# Substitutions in a minibinder against a DUF2846 domain-containing protein

The target is a DUF2846 domain-containing protein from Haliscomenobacter.

Target sequence: MLKYSFFVGLLLLFSAGENAEKATFVLYRGREFLGHAYEIKFNNHLVATIETNSFIEVVITPGKINIEASAFRGTKKTLTVTAEAGQVYFVKAYEEIDFWDHYLVMHLMDAEKAKKEVKKCLEIKVAKQPD

Starting binder sequence: MSELERELEALRRGFEEQQAKITRSFVEFVRRNGGATEEDLENFVDVTRRQTDRYAEYLRKALQ

A model of the two together, with the target as the first chain:
């Protein structure tokens, strides 16, 4: 097959020089009546400020990924994921209120369920992707 | 018991003030959007339920 011959030739030419394949995170918030905005950091790199009914797409080097969400004078929350190359991870976030505090709860979501919910959200473009 | 009574009153006040903020936020959301969907109402119920559960947790700790 011509496909196999072409594939083998391409693999040999580029395999030694290619960068590690990236991991992708889709972090989203549903439609919420609580309106605080949260700064999102991946491995201490600020990627965006996320609002209600929005999502971001973050492409990052695989490995241990710390996702931090914070608001002005609110408690910081962290989710840690060991991310594999070529994988796509979905993170659902929602605002929680305590008597004296507010913060963003984050958790990994099943991809099929998350994709349906993300379709309802508006994309916030990440200006500078982390390394 | 005087100290316990002060703590319980502080918890009651905090809960009532926070619930009032939640309710006002929802009313303002409805006004801003010209209504609420069933999903919006479910979210309001969920937030309110979590606050009530937190109040119960704080009460439990205070009464131990």

Every structure here is a prediction, and every binding outcome is computed from those structures rather than measured.

## Step 1: Arg26 and Asn40

With arginine in place of Phe26 and asparagine in place of Asp40, computed binding goes down. In the starting binder, Phe26 rests against the target's Phe33 and Asp40 forms a salt bridge with target Arg31. The variant cannot be placed reliably, perhaps because an aromatic partner and a complementary charge disappear together. The starting sequence remains the working design.

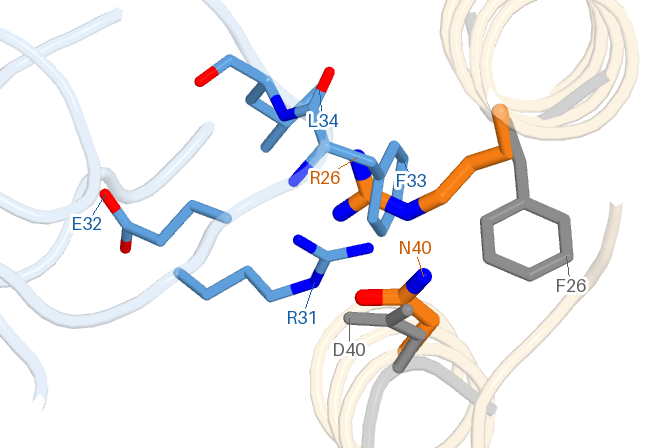
Arg26 and Asn40 laid onto the earlier pose near target Arg31, Glu32, Phe33 and Leu34, with old side chains gray, new ones orange and target residues blue. Dashes in these pictures mark polar contacts in a single prediction; the text follows the consensus of the predictions, so the two can differ.

## Step 2: Gly25, Ile26 and Gly40

Glycine in place of Ser25, isoleucine in place of Phe26 and glycine in place of Asp40 are together predicted to be harmful. Ser25 and Phe26 normally touch target Phe33, while Asp40 pairs with target Arg31. No dependable binding arrangement emerges. Besides removing contacts, the glycines may loosen both helices. None is kept.

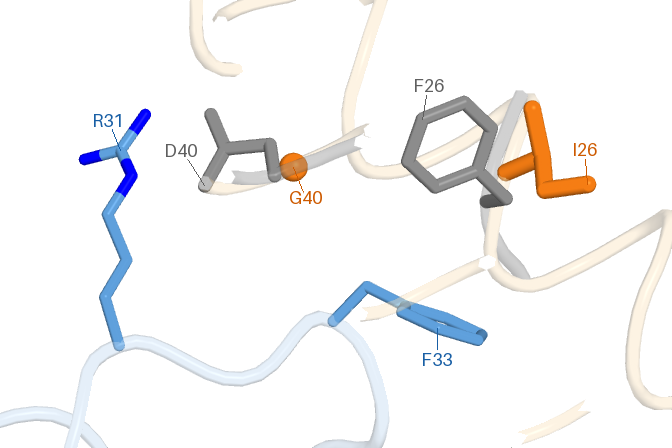
Ile26 and Gly40 overlaid on the earlier pose beside target Arg31 and Phe33.

## Step 3: Gln11, Glu18 and Ala47

This step puts glutamine in place of Leu11, glutamate in place of Gln18 and alanine in place of Val47. Computed binding falls, and the set is dropped. Gln18 lies against target Ile97 and Phe99 and hydrogen-bonds to the backbone of target Asp98; Val47 meets target Phe33 and Leu34. The variant's position is uncertain, but an acid near target Asp98 and a smaller hydrophobic side chain are both plausible costs.

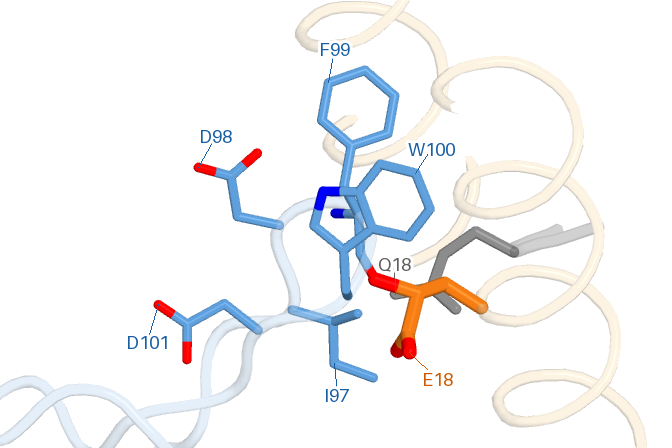
Glutamate in place of Gln18, with target Ile97, Asp98, Phe99, Trp100 and Asp101.

## Step 4: Glu10, Asp25 and Lys54

Glutamate in place of Ala10, aspartate in place of Ser25 and lysine in place of Arg54 leave computed binding about level. Asp25 still touches target Phe33. Arg54 forms salt bridges with target Glu96 and Asp98; lysine keeps only the first but adds hydrogen bonds to the target's Tyr103 and Ile97 backbone, which may compensate. The working design is unchanged.

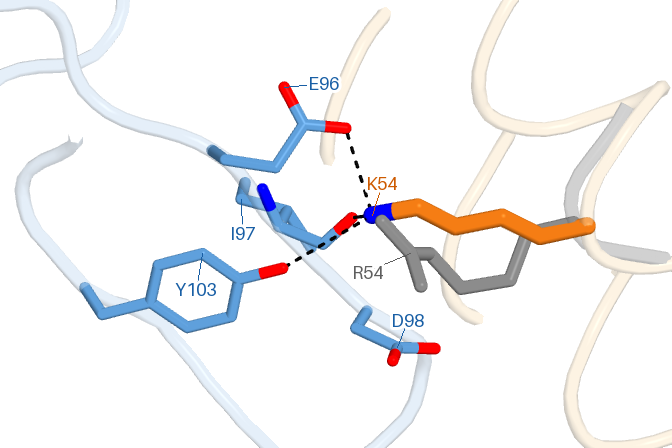
Lysine in place of Arg54, with target Glu96, Ile97, Asp98 and Tyr103.

## Step 5: Ser18 and Leu51

With serine in place of Gln18 and leucine in place of Gln51, computed binding goes up sharply. Position 18 gives up its packing and shifts its hydrogen bond from the backbone of target Asp98 to that of target Phe99. Leu51 settles against that phenylalanine, which Gln51 only grazes, and the binder's Leu11 joins it. A more hydrophobic surround for the ring may explain the gain, though neither substitution is tested alone. Both enter the working design.

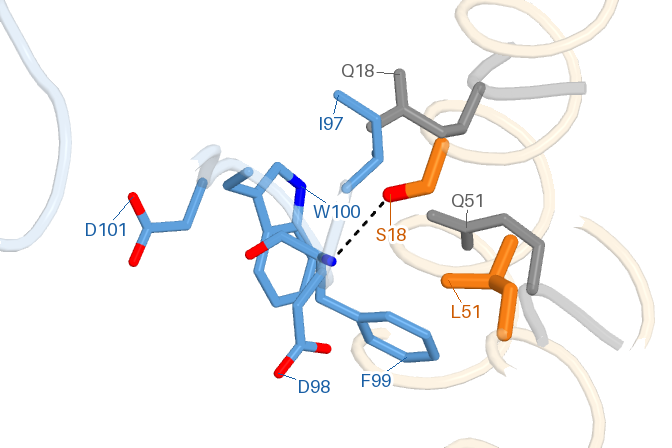
Ser18 and Leu51 beside target Ile97, Asp98, Phe99, Trp100 and Asp101.

## Step 6: Leu13, Gln17 and Asn40

Leucine in place of Arg13, glutamine in place of Glu17 and asparagine in place of Asp40 are predicted to be very harmful as a set. In the working design, Glu17 hydrogen-bonds to target Trp100, which Arg13 only brushes. The variant has no reliable placement and is discarded. As in step 1, neutral Asn40 cannot supply the salt bridge to target Arg31, a possible shared cause.

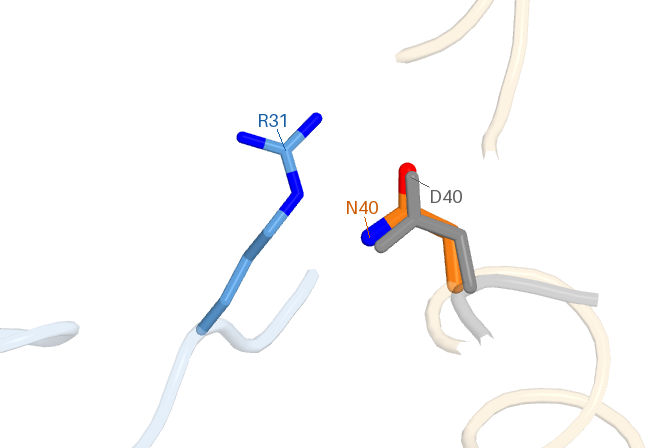
Asparagine in place of Asp40, laid onto the earlier pose near target Arg31.

## Step 7: Val22, Trp39 and Glu40

Next come valine in place of Ile22, tryptophan in place of Glu39 and glutamate in place of Asp40. Computed binding drops steeply, so none is retained. Val22 preserves the contacts with target Phe33 and Ile97. Trp39 now leans on target Arg31, but Glu40 loses the salt bridge, and the binder's Phe29 leaves target Arg31 and Glu32. Negative charge at position 40 may help only when suitably positioned.

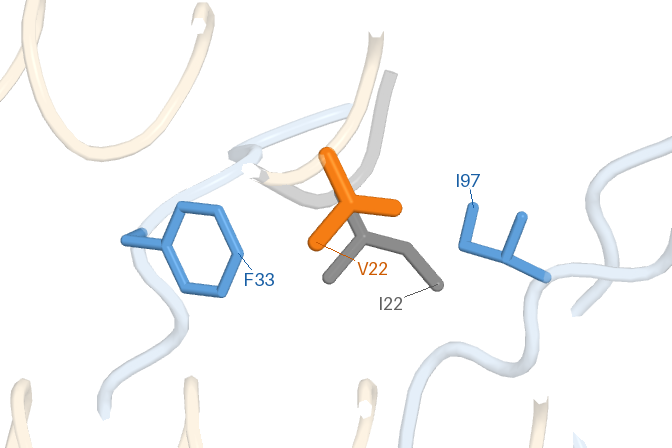
Valine in place of Ile22, with target Phe33 and Ile97.

## Step 8: Glu29, Asp33 and Leu47

When the binder carries glutamate in place of Phe29, aspartate in place of Asn33 and leucine in place of Val47, computed binding is far lower. Phe29 ordinarily spans target Arg31, Glu32 and Phe33. The prediction cannot settle where the variant sits; exchanging a broad ring for an acid near target Glu32 may be unfavorable. The working design stands.

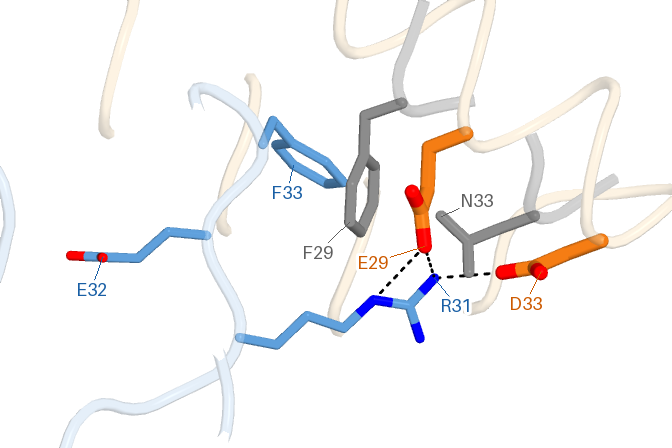
Binder Glu29 and Asp33 near target Arg31, Glu32 and Phe33.

## Step 9: Asp17, Tyr26 and Leu29

The combination of aspartate in place of Glu17, tyrosine in place of Phe26 and leucine in place of Phe29 is predicted to be strongly harmful. The shorter Asp17 loses the hydrogen bond to target Trp100. Tyr26 and Leu29 still meet target Phe33, but leucine misses target Arg31 and Glu32. A new salt bridge from Glu39 to target Lys120 apparently cannot compensate, and the set is dropped.

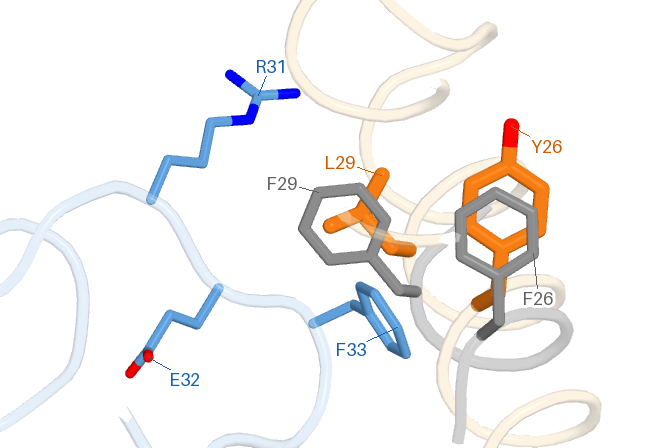
Leu29 and Tyr26 beside target Arg31, Glu32 and Phe33.

## Step 10: Phe14, Arg17 and Phe51

Phenylalanine in place of Gly14, arginine in place of Glu17 and phenylalanine in place of Leu51 send computed binding down sharply. The new rings do make contact, Phe14 with target Phe99 and Trp100, and Phe51 with target Ile97, Asp98 and Phe99. However, Arg17 loses hold of target Trp100, Phe29 of target Arg31 and Glu32, and Val47 of target Leu34. Bulk at one end of the interface may disturb the other. Nothing is carried forward.

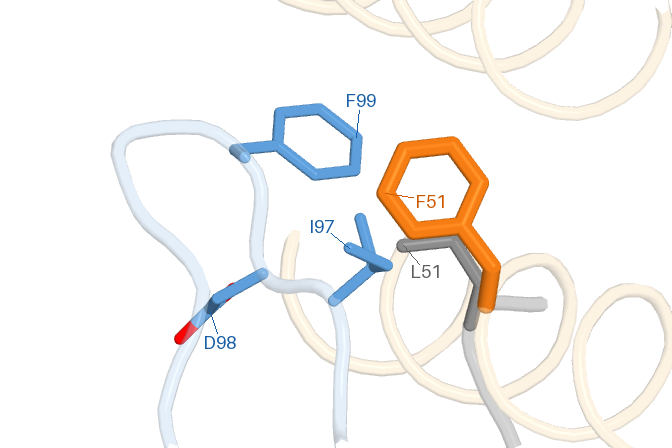
Phenylalanine in place of Leu51, with target Ile97, Asp98 and Phe99.

## Step 11: Thr2, Asn51 and Lys58

Threonine in place of Ser2, asparagine in place of Leu51 and lysine in place of Tyr58 are together predicted to be very helpful. Lys58 replaces tyrosine's hydrogen bond to target Asp98 with a salt bridge while still lying against target Phe99. Asn51 gives up leucine's contact with that ring, and position 2 has no lasting contact either way.

Elsewhere, Glu17 gains packing against target Trp100, and Ser18 against target Ile97 and Asp98, while the binder's Phe15, Ile22 and Val47 lose some. Better charge matching is a plausible cause, but it is not isolated. All three substitutions join the working design.

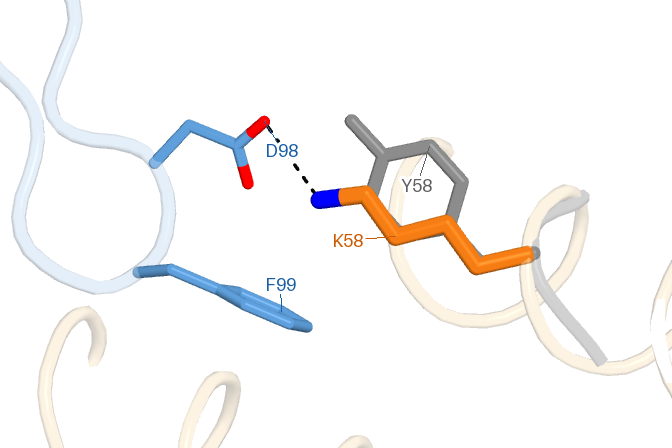
Lysine in place of Tyr58, with target Asp98 and Phe99.

## Step 12: Gln17, Ile26 and His44

With glutamine in place of Glu17, isoleucine in place of Phe26 and histidine in place of Phe44, computed binding falls a long way. Gln17 still reaches target Trp100, and Ile26 and His44 still reach target Phe33. However, Ile22 parts from that phenylalanine and Lys21 from target Ile97. Smaller or more polar side chains may enclose target Phe33 less well. The variant is set aside.

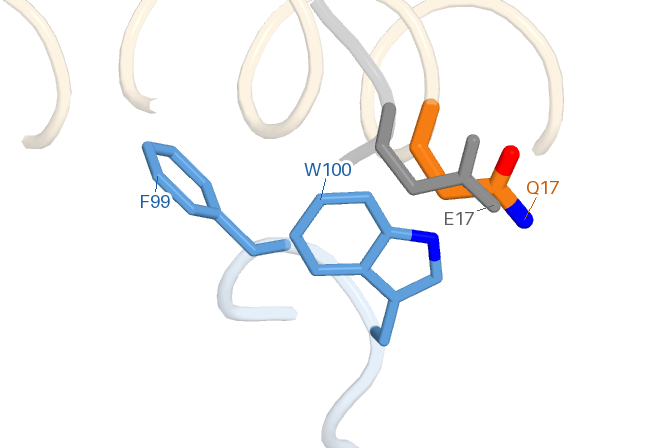
Glutamine in place of Glu17, with target Phe99 and Trp100.

## Step 13: Arg11 and Ile14

Arginine in place of Leu11, paired with isoleucine in place of Gly14, is predicted to do considerable harm. Arg11 loses leucine's contact with target Phe99. Ile14 reaches the ring instead, but Glu17 no longer rests on target Trp100, nor Ser18 on target Ile97 and Asp98. Glycine may leave room for this stretch of the target to approach the helix. Neither substitution stays.

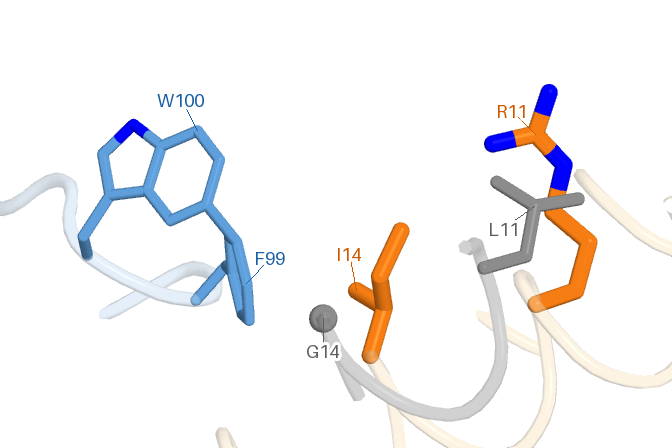
Ile14 and Arg11 near target Phe99 and Trp100.

## Step 14: Ile14, Met17 and Thr29

This variant has isoleucine in place of Gly14, methionine in place of Glu17 and threonine in place of Phe29. Its computed binding is much lower, and the working design holds. The original Gly14 and Glu17 sit by target Trp100, while Phe29 covers target Arg31, Glu32 and Phe33. Both regions may be disturbed, but the modelled arrangement is too uncertain to show how.

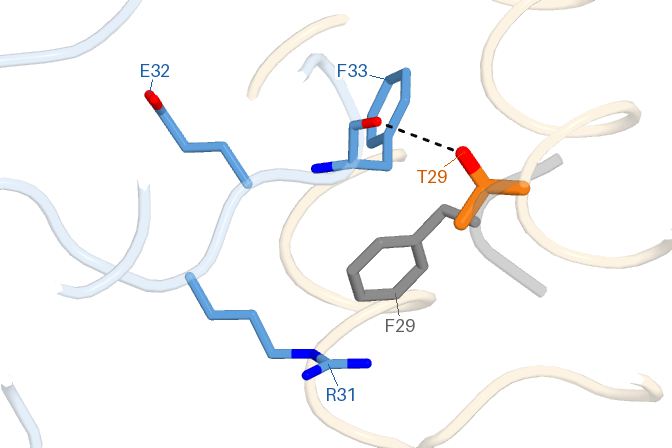
Threonine in place of Phe29, with target Arg31, Glu32 and Phe33.

## Step 15: Ser29, Ala40 and Lys54

Serine in place of Phe29, alanine in place of Asp40 and lysine in place of Arg54 bring computed binding down heavily. Ser29 touches only target Phe33, Ala40 cannot pair with target Arg31, and Lys54 retains the salt bridge to target Glu96 but not to target Asp98. Since Lys54 belongs to the apparently harmless set in step 4, the losses around target Arg31 seem the likelier cause, although the background differs. None is adopted.

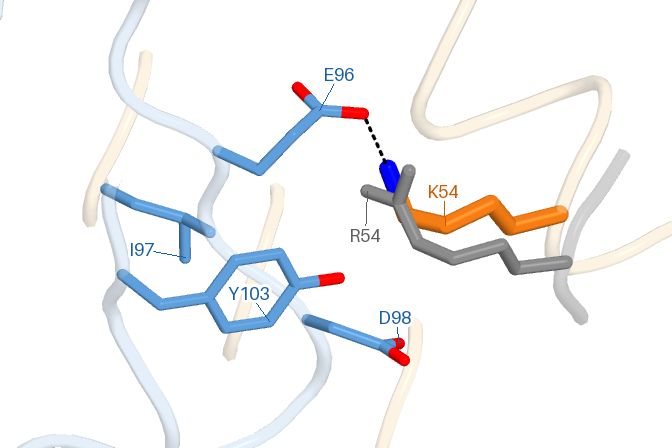
Lysine in place of Arg54, beside target Glu96, Ile97, Asp98 and Tyr103.

## Step 16: Val11 and Gly40

Valine in place of Leu11 and glycine in place of Asp40 are jointly predicted to be very harmful. The shorter valine scarcely reaches target Phe99, and glycine removes the salt bridge to target Arg31. Ser18 also loses packing against target Ile97 and Phe99. New contacts from the binder's Ile22, Asn43 and Val47 seem insufficient to offset this, and the pair is dropped.

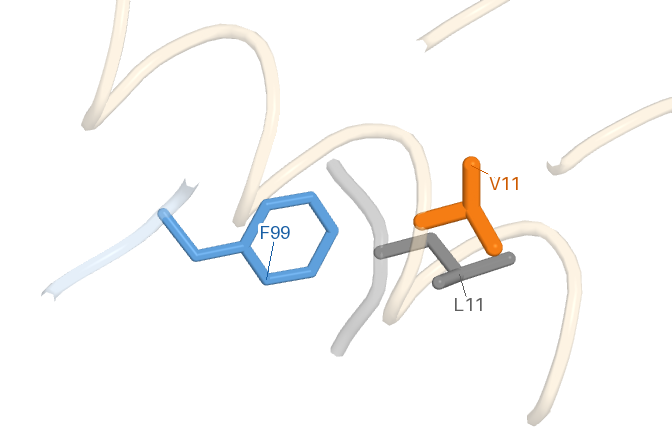
Valine in place of Leu11, with target Phe99.

## The final design

The best design overall is the one from step 11, with computed binding far above the start. It carries threonine in place of Ser2, serine in place of Gln18, asparagine in place of Gln51 and lysine in place of Tyr58, and its interface is predicted with confidence.

Final binder sequence: MTELERELEALRRGFEESQAKITRSFVEFVRRNGGATEEDLENFVDVTRRNTDRYAEKLRKALQ

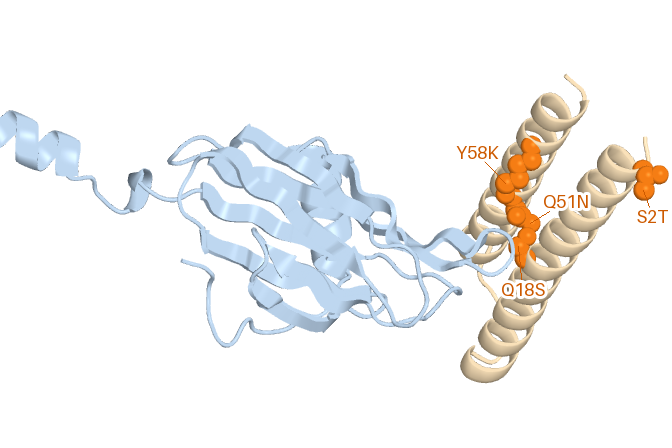
The whole final complex, with the target pale blue, the binder pale orange and side chains that differ from the start as orange spheres.

## What this target wants from a binder

Because substitutions always come in groups here, preferences at single positions are inferences. Around target Phe33, the predictions favor a largely hydrophobic cradle of binder Ile22, Phe26, Phe29, Phe44 and Val47. Phe29 also covers target Arg31 and Glu32, and Asp40 pairs with that arginine. Every set that replaces binder Phe26, Phe29 or Asp40 lowers computed binding, even when the replacement is chemically similar.

Opposite target Glu96 and Asp98, the predictions favor positive side chains along the binder's second helix: Arg50, Arg54 and Lys58. Near target Phe99 and Trp100, they favor the binder's hydrophobic Leu11, the space left by Gly14, the reach of Glu17 and a small hydrogen-bonding Ser18. Binder position 51 need not be hydrophobic.

The changes to avoid, on these predictions, are bulk at binder position 14, a shorter or polar side chain at position 11, and loss of the binder's aromatic rings or aspartate facing target Arg31 and Phe33. Added contacts in one region often accompany losses in another, so the predictions favor a binder that engages both target loops at once.